A helical minibinder against the zonadhesin VWFD domain

The surface this binder covers is a patch of strands and adjoining loops on the VWFD domain of rabbit zonadhesin. The binder, 70 residues long, lies across it with two helices.

Target sequence: GVCQVTGDSRYLSFDGSSHPLQGACTYVLAKVCHPNMDLPFFKVSASNEKSSAGGTNAVSLHQVYIEFSGSLVTLQKGNLVLINGTRVALPATSQIRGLNISSSRTHTIVSFWIGAQIKFDGNHVLKITIPAAYYEKVCGICGNYNGEPEDELMMPSDELAASDLEFVKSWKDNNIDPNCQ

Starting binder: GELEARRLQLEKDLSQYQAAYQRMLEIYAKNGFKSDDDREHYEEMVPFNESQIAELKAELAEVRRLEAAQ

Structure prediction before any mutation:
Amino acid sequence: GVCQVTGDSRYLSFDGSSHPLQGACTYVLAKVCHPNMDLPFFKVSASNEKSSAGGTNAVSLHQVYIEFSGSLVTLQKGNLVLINGTRVALPATSQIRGLNISSSRTHTIVSFWIGAQIKFDGNHVLKITIPAAYYEKVCGICGNYNGEPEDELMMPSDELAASDLEFVKSWKDNNIDPNCQ
Amino acid sequence: GELEARRLQLEKDLSQYQAAYQRMLEIYAKNGFKSDDDREHYEEMVPFNESQIAELKAELAEVRRLEAAQ
């Protein structure tokens, strides 16, 4: 399954729907919500920043946060990488078991078990790829990965949002960004 | 000591990693691939997962060797 934040202030969900990227805070893109004992937990969140070139509510991707195995990886503009707040050189293959961080031309690539991959262009474009083992096991802005378009805007409350803005607000990551309104 | 604690943690990690990887393989074997992109990602991630398991096995073997030499 693929979820992609594109450079035109939009994202493509795991189920293939295109939506406007909204909100100027930090939001959960994808996390494990229906685990079984054998699937590793992860959470991918991203902060957005207001775009001066867009309309009143136009935003662009700013930073990416990956929680895996009790650690936090932060992907910053210019392909700067932090592990638990400390800057690291790439490739980084031994700091977090089961997680490798590398570069390919102008992209930062994070791969972690059991086959999740995050590609960040160092600017506004992010691609999240997860194996089919997570089908129906994830939730967030990227959707629930169940192949059904009718529940694309499912909020953490298990209610359908009335708008894209209500949906995005419901997925605000208060652990990463507790004071953003 | 430190070697024993490290060995126990590696044994736990290896067991958990192998179980998760086996589960992934079983799901794809049962359900197949939903697209060419899904298959390509799977093919990319198999060597990644096998490499991670091999590194754990090698590290565990080295720790066991060091414990035996104490």

All structures and binding effects here are computed, and only experiments could confirm them. Each design mutates the reference, meaning the best binder so far, and is compared with it.

The first design is N49Y, in helix 2, where the asparagine rests on target I114 and hydrogen-bonds to its backbone. In the model, the mutation seems to enhance affinity, and it becomes the reference. The binder shifts, and the tyrosine lies against target W113 while bonding to the backbone of W113 and G115. It probably suits this loop by offering both a ring and a polar tip.

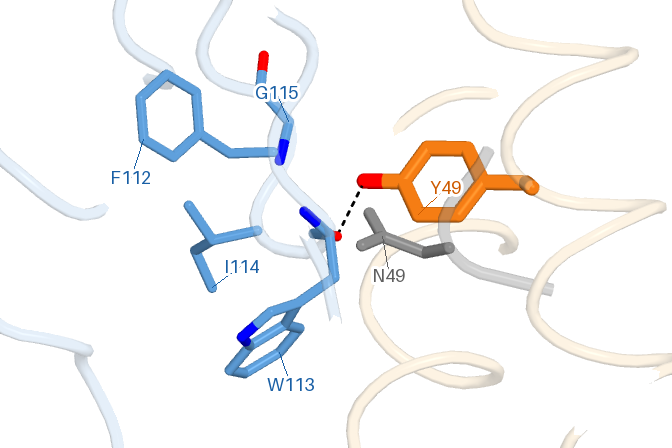
N49Y beside target W113, I114 and G115, with the old side chain gray, the new one orange and target residues blue. In every panel, a dashed line is a polar contact in that particular model; the text counts only contacts that most of the models share.

Y49F+Q52D alters that tyrosine and a helix 2 glutamine that hydrogen-bonds to target N100 and the G98 backbone. The pair is predicted to compromise binding severely. No reliable pose emerges. Phenylalanine lacks the hydroxyl and aspartate is shorter and charged, so either could be responsible.

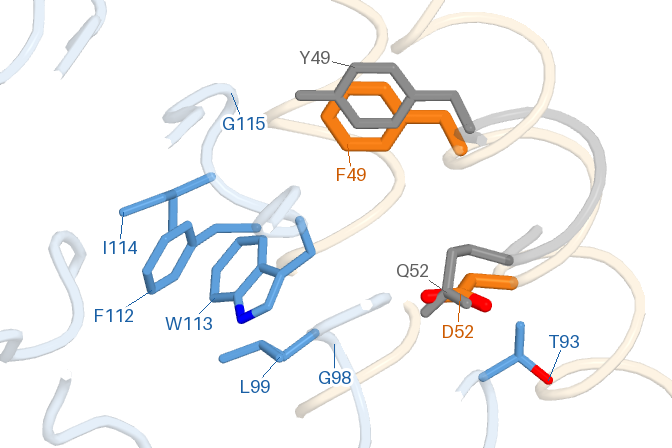
Y49F+Q52D with target G98, L99 and the stretch from F112 to G115.

H41Y replaces a helix 2 histidine that packs against and hydrogen-bonds to target Q117. This variant is a stronger predicted binder and takes over as the reference. The tyrosine only grazes target S111, G115 and Q117, while the binder resettles, trading salt bridges to target K119 and K127 for hydrogen bonds elsewhere. The contacts do not readily explain the gain.

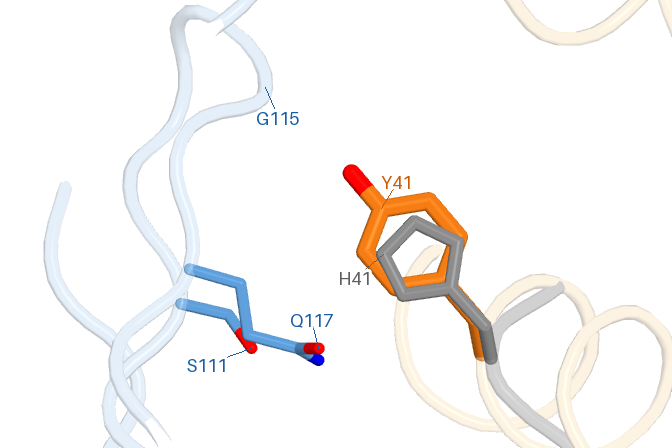
H41Y near target S111, G115 and Q117, with the old binder laid onto the new pose.

Q16V changes a helix 1 glutamine that leans on target W113. The binder bearing it falls far below the reference in the predictions. Valine still touches W113 and adds target D38, but the pose moves and binder A20 leaves W113. A beta-branched residue may sit poorly in this helix.

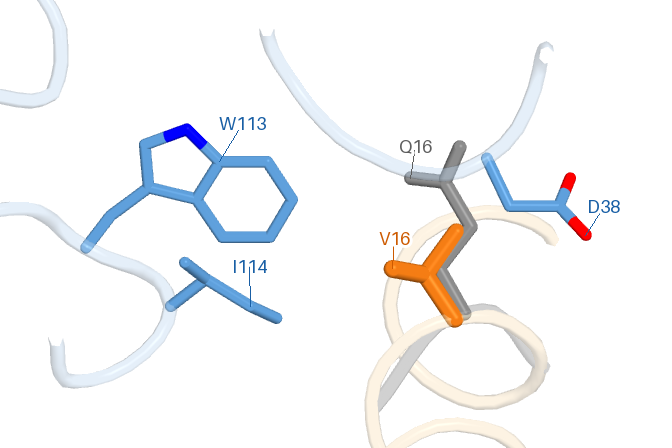
Q16V with target D38, W113 and I114, the old binder superposed on the new pose.

M45L swaps a helix 2 methionine lying against target S111. It seems to diminish computed affinity sharply, and the binder finds no dependable placement. Perhaps branched leucine cannot fit where the slender, flexible methionine does.

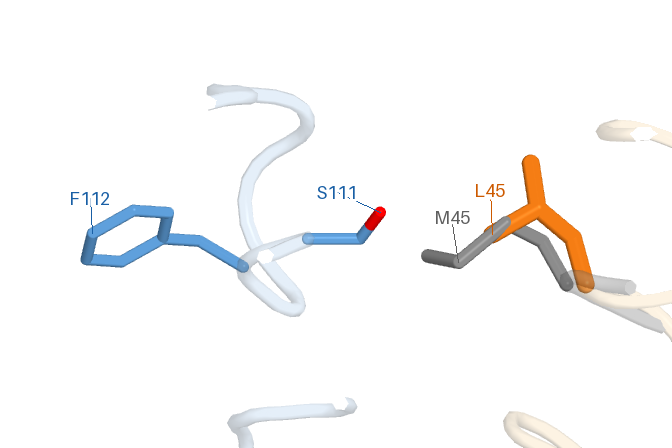
M45L near target S111 and F112, with the variant laid onto the earlier pose.

F48Y adds a hydroxyl to the helix 2 ring that contacts target G98, L99, N100 and W113. Per the run, predicted binding suffers badly. Again the pose is uncertain, but a snug site with no room or partner for a hydroxyl would explain it.

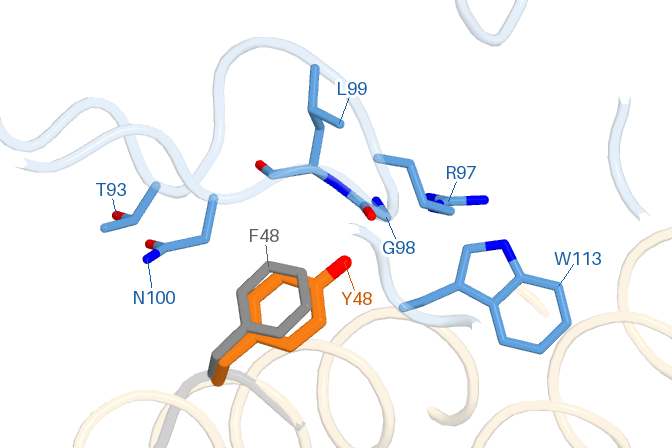
F48Y among target G98, L99, N100 and W113, the variant placed on the earlier pose.

A20S+Y21F changes two helix 1 residues: the alanine touches target W113, and the tyrosine has no lasting target contact. The variant is modelled as a stronger binder and becomes the reference. S20 hydrogen-bonds to the backbone of target W113 and I114, while F21 stays off the target. As the pose shifts, binder D37 and E40 regain their salt bridges to target K127 and K119. The serine is the likelier contributor, though the mutations are not tested apart.

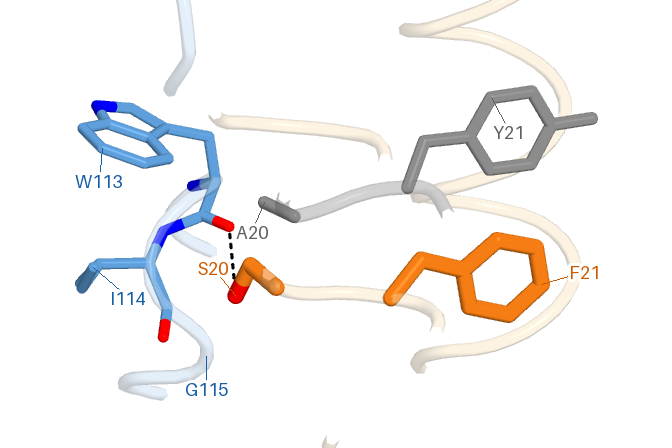
A20S+Y21F with target W113, I114 and G115.

R6Q+Q52D pairs a helix 1 arginine that makes no regular target contact with the glutamine now bonded to target N100. This binder greatly underperforms the reference in the calculations. Q6 also stays clear, while D52 turns to target R97 and the G98 backbone. The binder moves and Y17 and S20 each lose a backbone bond, which casts suspicion on the aspartate.

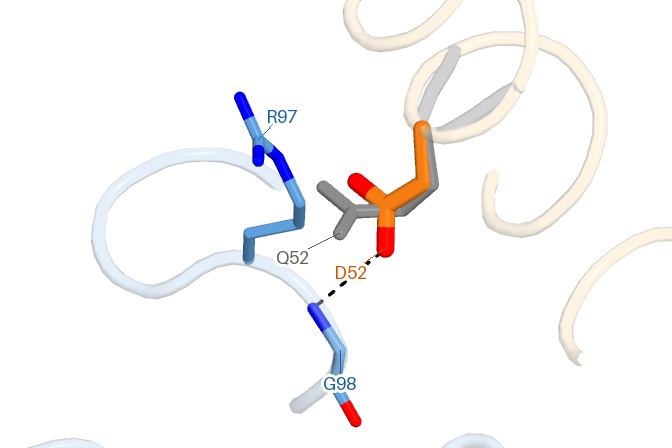
The Q52D site of R6Q+Q52D beside target R97 and G98, with the old binder laid onto the new pose.

Q52D alone changes only that partner of target N100. It seems to cut predicted affinity steeply. The aspartate again settles by target R97 and G98, and the same backbone bonds go. This mutation is therefore enough for a large loss, possibly because the shorter acid pulls the binder out of register.

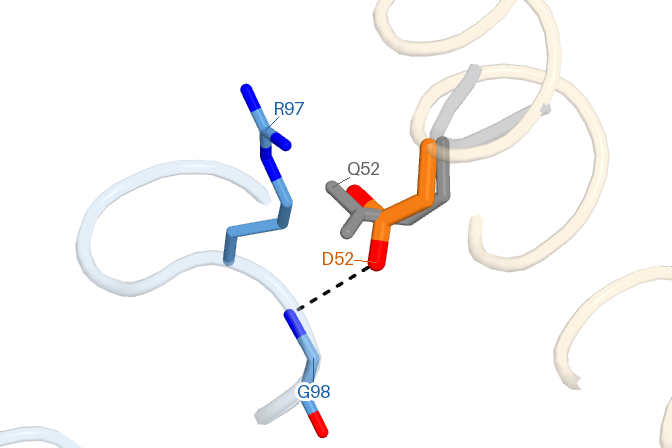
Q52D alone with target R97 and G98, the old binder superposed on the new pose.

E44L replaces a helix 2 glutamate that packs on target I109, hydrogen-bonds to Q117 and forms a salt bridge with K119. In the model, it appears to compromise binding heavily. Leucine merely brushes target N100 and S102, and presumably cannot satisfy the glutamate's polar partners.

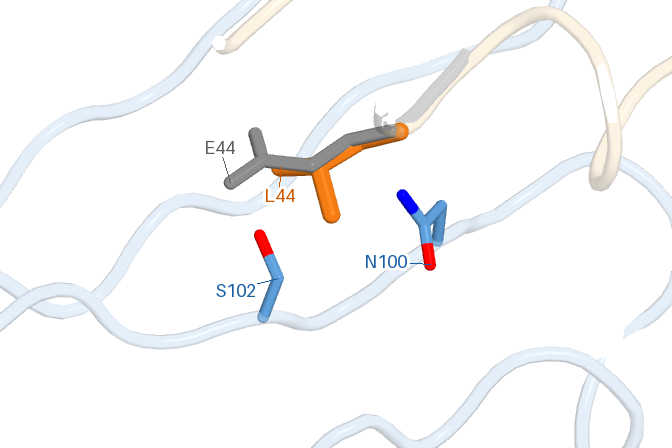
E44L near target N100 and S102, with the old binder laid onto the new pose.

E59D shortens the helix 2 acid paired with target R97. The variant is a weaker predicted binder than the reference. The salt bridge survives, but the pose shifts and the pairs of binder D37 with target K127 and binder E40 with target K119 break. Keeping hold of R97 with a shorter arm may displace the rest of the helix.

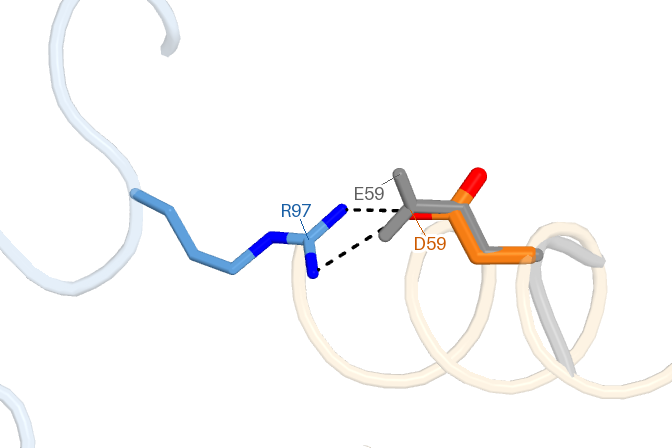
E59D and target R97, the old binder superposed on the new pose.

F48I removes the ring that now spans target N100, S111, F112 and W113. The binder bearing it is computed to fall well short of the reference. Isoleucine reaches only N100 and S111, and binder Q52 lets go of N100. Together with F48Y, this suggests a site that needs a broad ring without a polar tip.

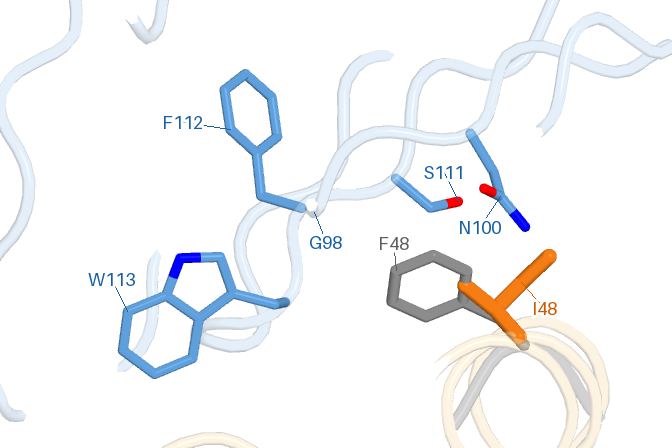
F48I among target N100, S111, F112 and W113.

E40R+Y49L changes the helix 2 glutamate paired with target K119 and the tyrosine on the W113 loop. The combination seems to diminish modelled affinity. R40 puts a positive charge beside K119, and L49 still touches W113 but makes no backbone bonds. Both plausibly cost something, in unknown shares.

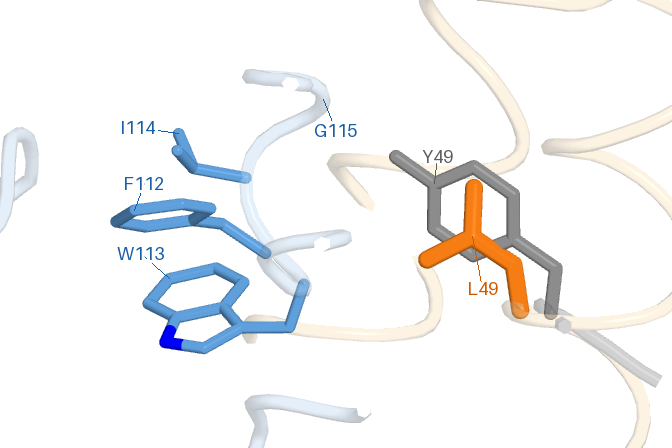
The Y49L site of E40R+Y49L with target F112, W113, I114 and G115.

D37Q+Y49S alters the same tyrosine and the helix 2 aspartate paired with target K127. Per the run, predicted binding drops drastically, and no trustworthy pose remains. Losing the charge, the ring or both could account for it.

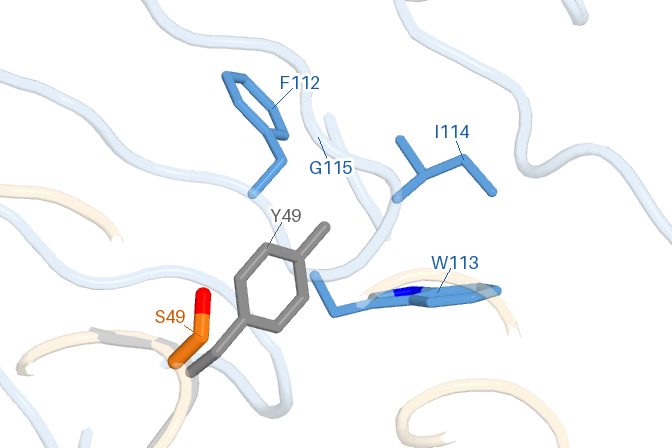
The Y49S site of D37Q+Y49S by target F112 to G115, with the variant laid onto the earlier pose.

Y17M replaces a helix 1 tyrosine that lies on target G98 and W113 and bonds to the G98 backbone. The variant is expected to be a much weaker binder. Methionine keeps only W113, and binder S20 and Q52 each lose a hydrogen bond. The tyrosine probably steadies the interface by bridging the two target loops.

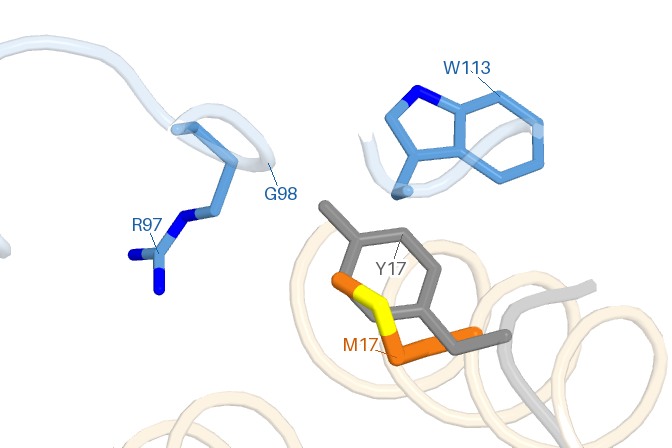
Y17M with target R97, G98 and W113.

R23F+F48L changes a helix 1 arginine that skims target I114 and the ring seated on target N100 and S111 to W113. This binder is predicted to underperform the reference by a wide margin. Neither new residue holds a contact, and the shifted binder loses the S20 backbone bonds. Given F48I, the missing ring is the likelier cause, though R23F may contribute.

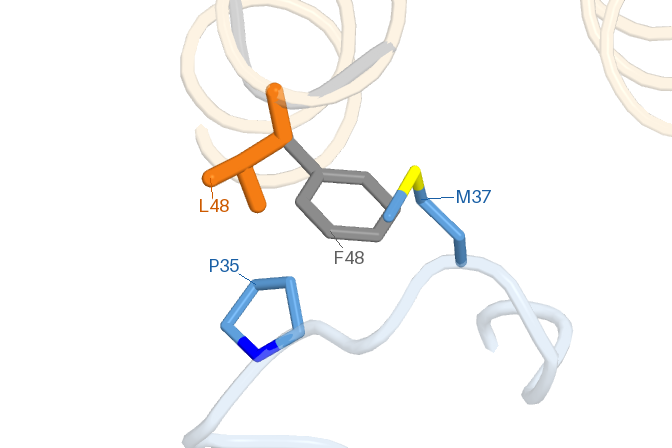
The F48L site of R23F+F48L with target P35 and M37, the old binder laid onto the new pose.

The best design overall carries A20S+Y21F+H41Y+N49Y. It is predicted to bind far better than the starting binder, and its interface is modelled with confidence.

Final binder: GELEARRLQLEKDLSQYQASFQRMLEIYAKNGFKSDDDREYYEEMVPFYESQIAELKAELAEVRRLEAAQ

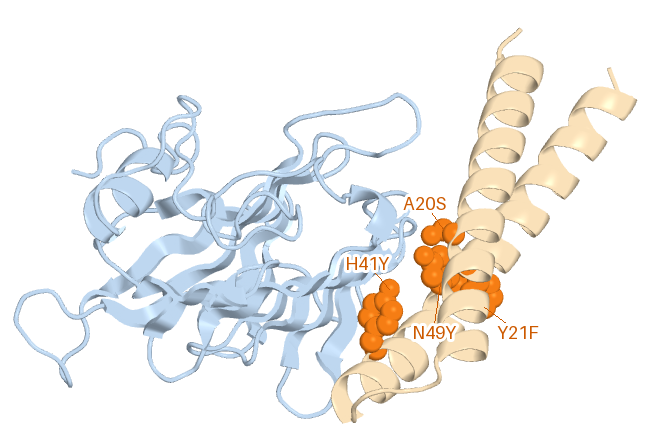
The final complex, with the target pale blue, the binder pale orange and the side chains that differ from the start as orange spheres.

For this target, the predictions favor aromatic residues around its W113, combined with hydrogen bonds to the loop backbone. On the binder, that means phenylalanine at 48 and tyrosines at 17 and 49, probably helped by a small polar serine at 20. Tyrosine at 41 and methionine at 45 cover target G115 and Q117, while glutamines at 16 and 52 meet target W113 and N100. Acids complete the interface, with binder D37 facing target K127, E40 and E44 facing K119, and E59 facing R97.

The predictions argue against shortening the side chains at binder positions 52 and 59, removing the rings at 17 and 48, or adding a hydroxyl at 48. They also disfavor valine at 16, leucine at 44 or 45 and, less certainly, a positive charge beside target K119. Even chemically conservative swaps can be costly here, so reach and shape seem to matter as much as chemical class.